# Fitting a minibinder to a nematode polysaccharide biosynthesis domain

A proline, rigid and nonpolar, follows a run of three valines in a strand of the polysaccharide biosynthesis domain-containing protein from Teladorsagia circumcincta. The surface around it, a mix of strands, loops and helices, was the site for an 89-residue helical minibinder.

The target sequence, possibly one domain of the full protein: MNLLMCCDTRVLRLNKLQDVIHASFRNTFPDLDVHKVTEVELKHGGMKEKWHDFCESFKEVVEDYSLGTLMRIEACKGYSEENTVVVPKIIYLAVEIARNVEGINEKLKAEYSEDHRKNGAQL

The starting binder: NEKEKKIDELVKEMIENAEKYVKSEEDLKFAKRYIKSLAKFLRKNSKKGSLEEAIFKALLKVPRVEDLDFAKFDILNKLHKIMFRYAQQ

Structure prediction before any mutation:
């Protein structure tokens, strides 16, 4: 049933492209919550214009940058009618890269903090 | 053949939805062009596997929408809800 979740390999593994998209994304949206991306985050309060400019900056960089792509609204839930929205491919990539990169970093920081806490408790 | 009947039903429901709720002639042409392309894709891609799998593949290949035109994205999202229902049958 959740083939799309298991096959989220469409997120590019190219180091140069992933880093550029992620850096540009966070430069444009420093505070956007990538764990839940709703209509508010996509088109309210000037977000539509910011996303437009962001997307256009990748027009000649990302193949099919504006191709409609199915994105999960909440990262912790699967692909379902209620938890999906169609967005341009570049928005899908930016959000999924941020979810992946920032989620990995959060996991590693938690593991390091736990290790330092255990190892440094006597100090 | 059963798959083809379900595809015809899906296409009919999507067209009826678009004709009922889409206001702009430009947006209706967009919707119908997408639905026609989807029908062709589903008929081709359901021959060797399930219609459910073909629908999930189709959900991943949505047409280009210029300039973050949210009216067109709204149309696509409504059509995707219909597609999800047919994939879950």
């Amino acid at each position: 049933m959740n083939l799309l979740m298991c096959c989220d390999t469409r997120v590019l593994r190219l180091n140069k492209l992933q880093d550029v998209i992620h850096a540009s994304f966070r430069n444009t949206f420093p505070d956007l919550d990538v764990h839940k991306v709703t209509e508010v985050e996509l088109k309210h309060g000037g977000m539509k214009e910011k996303w437009h400019d962001f997307c256009e900056s990748f027009k000649e960089v990302v193949e099919d940058y504006s191709l409609g792509t199915l994105m999960r609204i909440e990262a912790c839930k699967g692909y379902s009618e209620e938890n999906t929205v169609v967005v341009p491919k570049i928005i899908y990539l930016a959000v999924e890269i941020a979810r992946n990169v920032e989620g990995i970093n959060e996991k590693l920081k938690a593991e390091y903090s736990e290790d330092h806490r255990k190892n440094g408790a006597q100090l | 053949n059963e798959k083809e009947k379900k595809i015809d039903e899906l296409v009919k429901e999507m067209i009826e939805n678009a004709e009922k709720y889409v206001k702009s002639e430009e947006d209706l042409k967009f919707a119908k062009r997408y639905i026609k392309s989807l029908a062709k894709f589903l008929r081709k891609n359901s021959k060797k596997g399930s219609l459910e799998e073909a629908i999930f593949k189709a959900l991943l290949k949505v047409p280009r929408v210029e300039d973050l035109d949210f009216a067109k994205f709204d149309i696509l999202n409504k059509l995707h809800k219909i597609m999800f229902r047919y994939a879950q049958q």

Every structure and binding outcome here is a computational prediction, and none was measured in the lab. Each round edited the best design so far and was judged against it.

## Helix 4 at the target's Pro88 and Lys43

Round 1 made the edit F73V in the binder's fourth helix, and the variant underperformed the starting design in silico. Phe73 had rested against the target's Val87 and Pro88. With valine there, the complex could not be modelled reliably. Valine is also nonpolar, but it is much shorter and less suited to a helix, so it may have been unable to stand in for the ring.

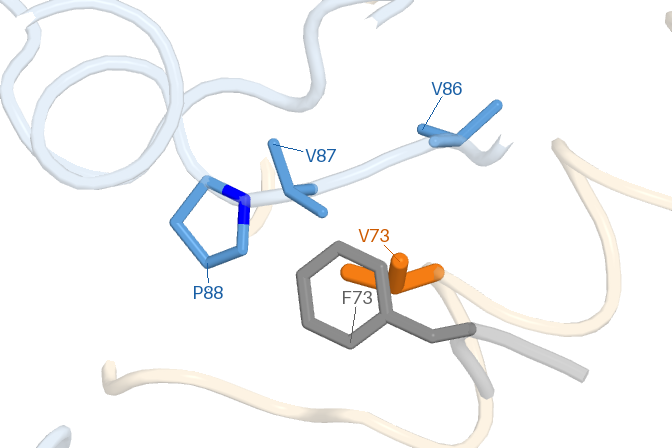
F73V near the target's Val86, Val87 and Pro88, with the old side chain gray, the new one orange and target residues blue. Each close-up shows one of several predicted models, with close polar atoms joined by dashes; the text goes by what most predictions agree on, which may be fewer bonds.

Round 2 paired F56Y in helix 3 with F73Y, and predicted affinity increased. Tyr73 kept the contacts with the target's Val87 and Pro88, added Gly68 and formed a hydrogen bond to the backbone of Ser66. Tyr56 gave up the hold that Phe56 had on the target's Leu4, while the binder's Arg64 came up against the target's Asp64. A ring with a polar tip seems well matched to a nonpolar patch bordered by exposed backbone, though neither edit was tested alone. Both were carried forward.

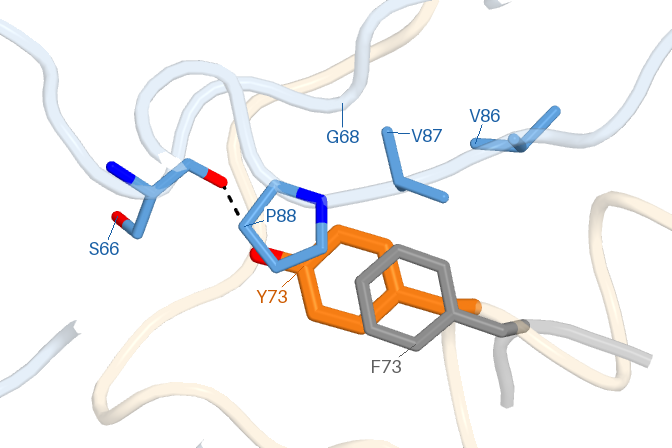
F73Y beside the target's Ser66, Gly68, Val87 and Pro88.

With D74Y, one step along helix 4, round 3 saw predicted affinity decrease sharply. The binder's Asp74 had formed a salt bridge with the target's Lys43, and the tyrosine variant had no dependable binding arrangement. Losing the negative charge is a likely cause, although the ring's bulk could also have interfered.

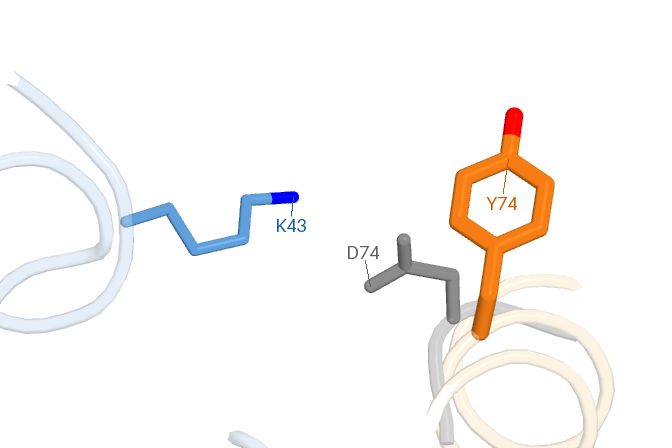
D74Y opposite the target's Lys43.

Round 4 combined Y73K with D74E and underperformed by a wide margin in silico. The model became too uncertain to show what replaced Tyr73's contacts or Asp74's salt bridge. Lysine brought a charge to a position facing the target's nonpolar Val87 and Pro88, and glutamate kept aspartate's charge on a longer arm. Either could have contributed, so both Tyr73 and Asp74 stayed.

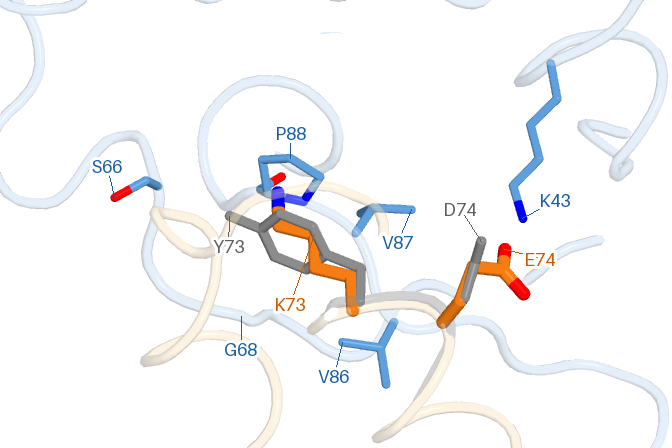
Y73K and D74E laid onto the earlier design's pose, with the target's Lys43, Ser66, Val87 and Pro88.

## Helix 3 and the loop that follows

In round 5, V62P, in the loop between helices 3 and 4, produced a large increase in predicted affinity. Val62 had touched the target's Gly68. Pro62 leaned on Leu67 instead, and the binder's neighboring Pro63 took up the Gly68 contact. Farther away, the binder's Lys81 gained a hydrogen bond to the backbone of the target's Thr84, while Arg64 lost touch with Asp64. Proline restricts the backbone and may have held the loop in a shape that fit the target. This became the best design so far.

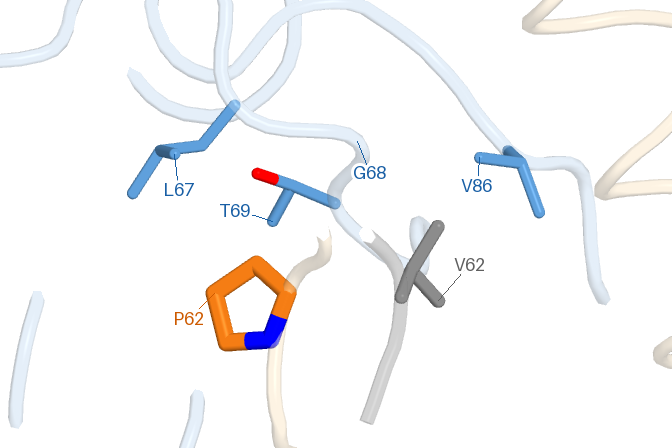
V62P alongside the target's Leu67, Gly68, Thr69 and Val86.

Round 6 tried L59N in helix 3, which heavily underperformed in silico. Leucine and asparagine alike only grazed the target's Leu70, so the contacts do not explain the drop. Leu59 may have supported the binder's own fold, a job for which polar asparagine is poorly suited.

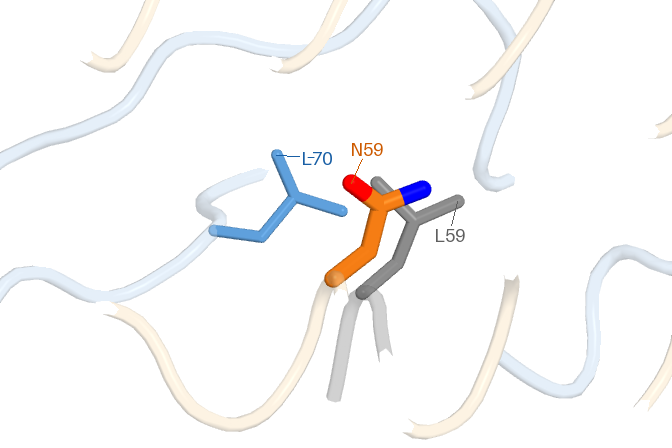
L59N near the target's Leu70.

The charge reversal K57E, also in helix 3, decreased predicted affinity in round 7. Neither residue made lasting contact with the target, but the binder's Pro63 no longer nestled against the target's Gly68. Any effect was presumably indirect, through overall charge or the placement of the loop.

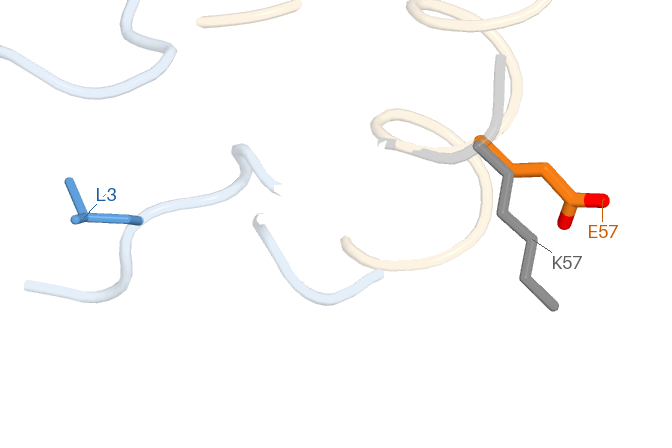
K57E with the target's Leu3.

Round 8 introduced L60K in the same helix, and it underperformed the best design so far in silico. Leu60 had by then settled against the target's Leu3, whereas lysine merely brushed Arg10. The Gly68 contact passed from the binder's Pro63 to Pro62, and Lys81 lost its hydrogen bond to the target's Thr84. Trading a nonpolar contact for a positive charge near an arginine plausibly accounts for the result.

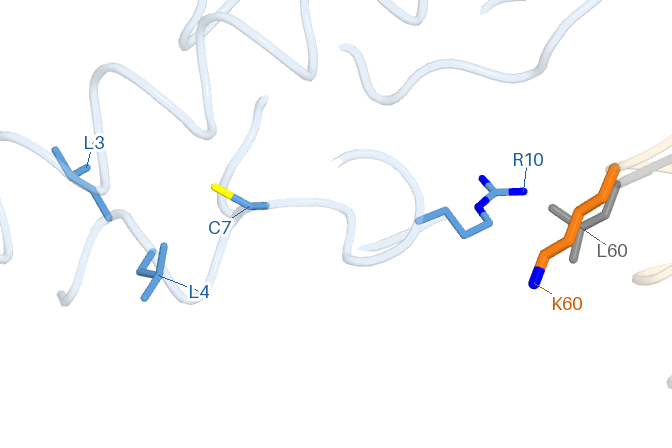
L60K among the target's Leu3, Leu4, Cys7 and Arg10.

## The far end of helix 4

F84L, near the binder's C-terminus, brought a steep decrease in predicted affinity in round 9. Phe84 had spread across the target's Leu70, Tyr79, Ser80, Glu81 and Thr84, and leucine retained only Leu70 and Thr84. The Gly68 contact again shifted from the binder's Pro63 to Pro62. Being nonpolar was apparently not enough here, as leucine lacked the broad face to cover the target's loop from Tyr79 to Glu81.

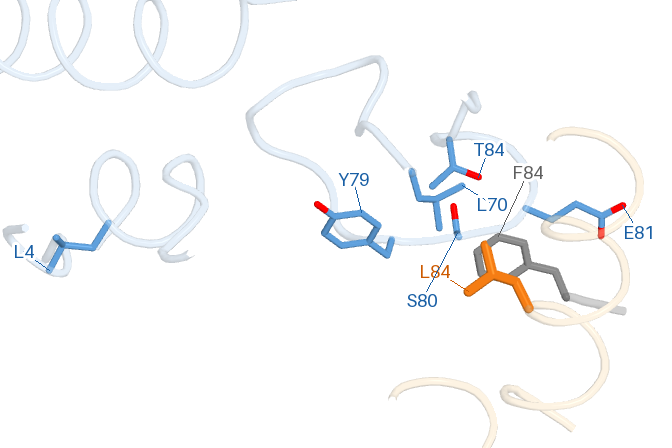
F84L against the target's Leu70, Tyr79, Ser80, Glu81 and Thr84.

## The binder's loop and the target's Asp64 to Gly68 stretch

Round 10 made the loop edit P63V, which outperformed the best design so far in silico. Valine kept proline's backbone-to-backbone hydrogen bond with the target's Gly68 but not its snug contact there. Elsewhere, the binder's Asp67 gained a salt bridge with the target's Lys59, and Leu60 moved against Tyr79. The binder's Leu68 let go of His52, and Lys81 lost its hydrogen bonds to the backbone of Glu81 and Thr84. Removing the second of two consecutive prolines may have let the loop settle more favorably. The edit was kept.

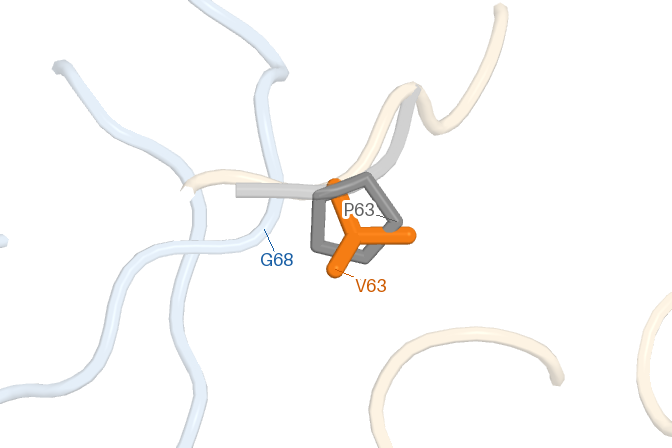
P63V next to the target's Gly68.

Round 11 joined R64K in the loop with N77D in helix 4, and predicted affinity was essentially unchanged. Arg64 had formed a salt bridge with the target's Asp64 and lain against Leu67, while lysine only skimmed Leu67. Asp77, like Asn77, contacted the target's Val85 and Val86 and hydrogen-bonded to the Val86 backbone. The binder's Phe70 slipped away from Pro88. The lost contacts may have been dispensable, or the edits may have offset each other. Neither was adopted.

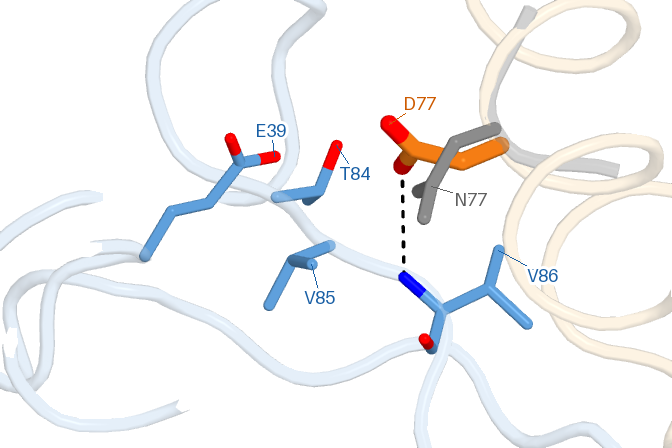
N77D near the target's Glu39, Thr84, Val85 and Val86.

Predicted affinity decreased in round 12 with L68N, later in the same loop. The binder's Leu68 had been tucked among the target's Cys55, Glu56, Tyr65, Ser66 and Pro88. Asparagine stayed against Tyr65 and made a hydrogen bond to Glu56, but lost the rest. The new polar bond seemingly could not repay the loss of leucine's close nonpolar fit.

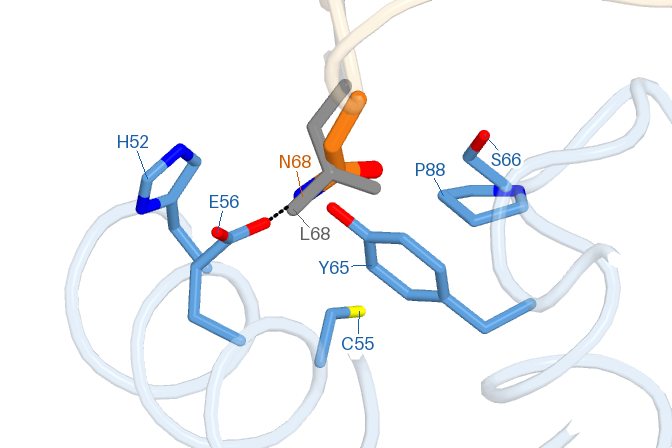
L68N among the target's His52, Cys55, Glu56, Tyr65, Ser66 and Pro88.

## Helices 1 to 3 and the margins of the site

Round 13 placed Y21E in helix 1, and the variant performed on a par with the best design so far in silico. Neither tyrosine nor glutamate engaged the target, which probably explains why so different a side chain mattered so little. Tyr21 stayed.

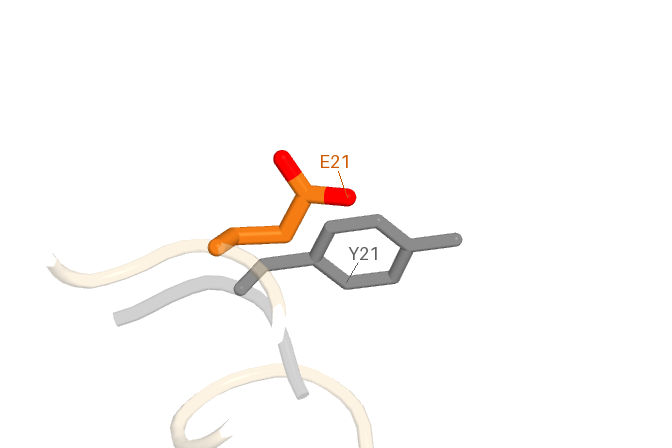
Y21E, with no target residue close enough to be drawn.

L60M, back in helix 3, left predicted affinity about level in round 14. Methionine lay against the target's Tyr79 just as leucine had. Together with the earlier lysine variant, this suggests that the position needed nonpolar character more than an exact shape. Leu60 was retained.

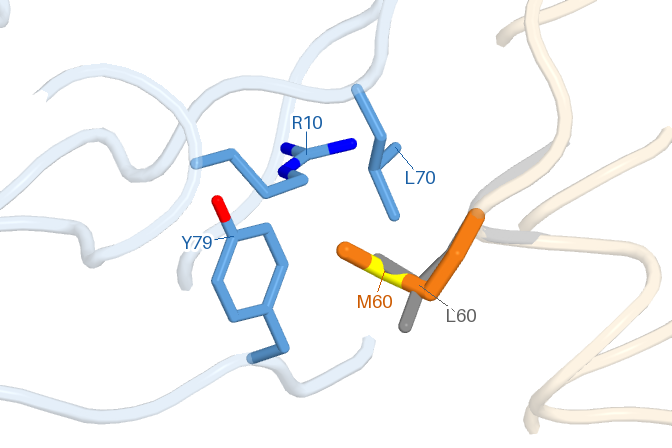
L60M near the target's Arg10, Leu70 and Tyr79.

Round 15 reversed a charge in helix 2 with E25K, without an appreciable change in predicted affinity. The position stayed clear of the target with either side chain. The binder's Leu68 regained its contact with the target's His52, but no advantage followed, and the edit was not kept.

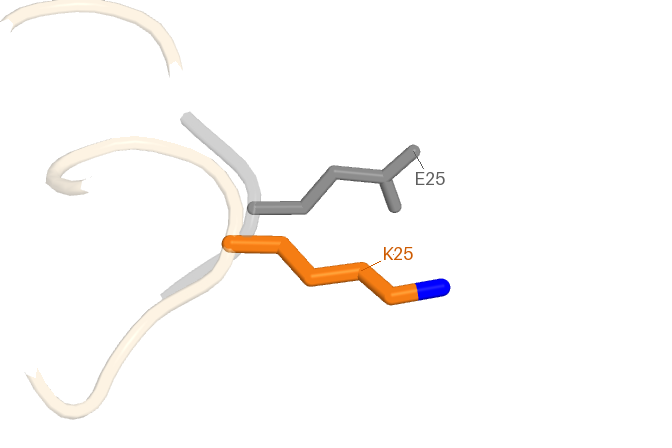
E25K, with no target residue within drawing range.

## The target surfaces around Tyr79 and Tyr65

In round 16, F84T at the far end of helix 4 underperformed in silico. In the best design so far, Phe84 covered the target's Tyr79, Ser80, Glu81 and Thr84, and threonine reached only Glu81. As with leucine, the smaller side chain left much of the patch uncovered, which points to the ring's breadth as the useful feature.

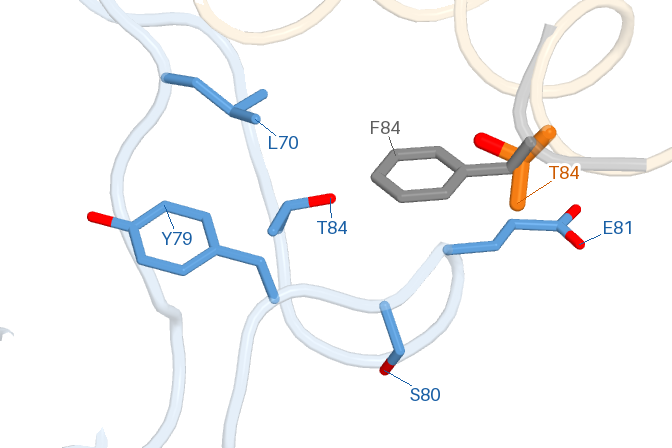
F84T beside the target's Leu70, Tyr79, Ser80, Glu81 and Thr84.

Round 17 tested L68K in the binder's loop, and predicted affinity decreased. Lysine abandoned leucine's contacts with the target's Cys55, Glu56, Tyr65, Ser66 and Pro88, keeping just a glancing touch on His52. It formed no salt bridge with Glu56. Both polar replacements thus fared worse, suggesting that this niche preferred a nonpolar occupant despite the acidic residue beside it.

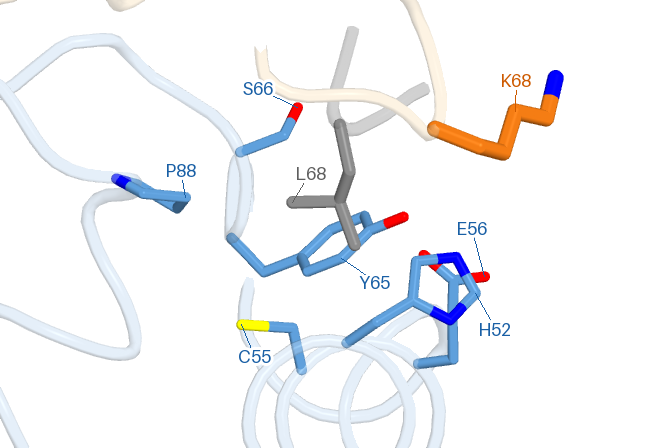
L68K with the target's His52, Cys55, Glu56, Tyr65, Ser66 and Pro88.

## The assembled interface

The best design overall emerged from round 10 and carried F56Y, V62P, P63V and F73Y. It far outperformed the starting binder in silico, and its interface was predicted with confidence.

Its sequence: NEKEKKIDELVKEMIENAEKYVKSEEDLKFAKRYIKSLAKFLRKNSKKGSLEEAIYKALLKPVRVEDLDFAKYDILNKLHKIMFRYAQQ

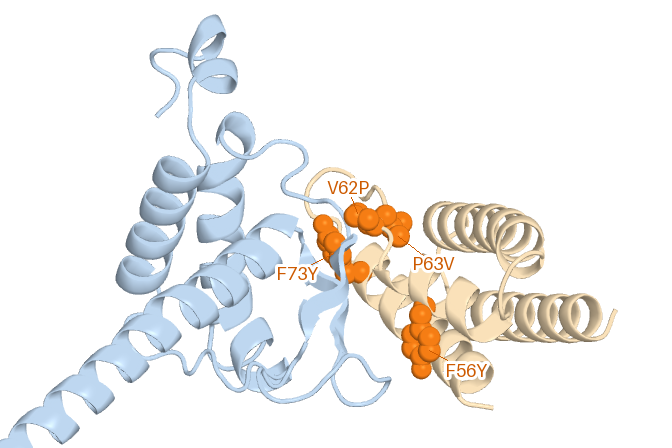
The whole final complex, with the target pale blue, the binder pale orange and the side chains that differ from the start as orange spheres.

## What this target wants from a binder

The predictions favored a helix laid along the target's Val85 to Pro88 strand, with aromatic side chains at binder positions 73 and 84. Tyrosine at 73 covered Val87 and Pro88 while bonding to the Ser66 backbone, and phenylalanine at 84 spanned Tyr79, Ser80, Glu81 and Thr84. The binder's Asp74 supplied a charge partner for the target's Lys43. Its Leu76, Asn77 and His80 gathered around Val86, whose backbone hydrogen bond survived with aspartate at 77.

In the binder's loop, the models preferred proline at 62 against the target's Leu67, valine at 63 with its backbone bonded to Gly68, and leucine at 68 between Cys55, Tyr65 and Pro88. The binder's Arg64 and Asp67 added salt bridges to the target's Asp64 and Lys59, though the first appeared less critical and the second was never edited. In helix 3, leucine was favored at 59, and either leucine or methionine suited 60.

The changes to avoid, according to these predictions, were giving up the rings at 73 or 84, replacing Asp74 with a bulky neutral residue, putting polar side chains at 59, 60 or 68, and reversing the charge at 57. Binder positions 21 and 25, away from the target, tolerated the edits tried but offered no predicted gain.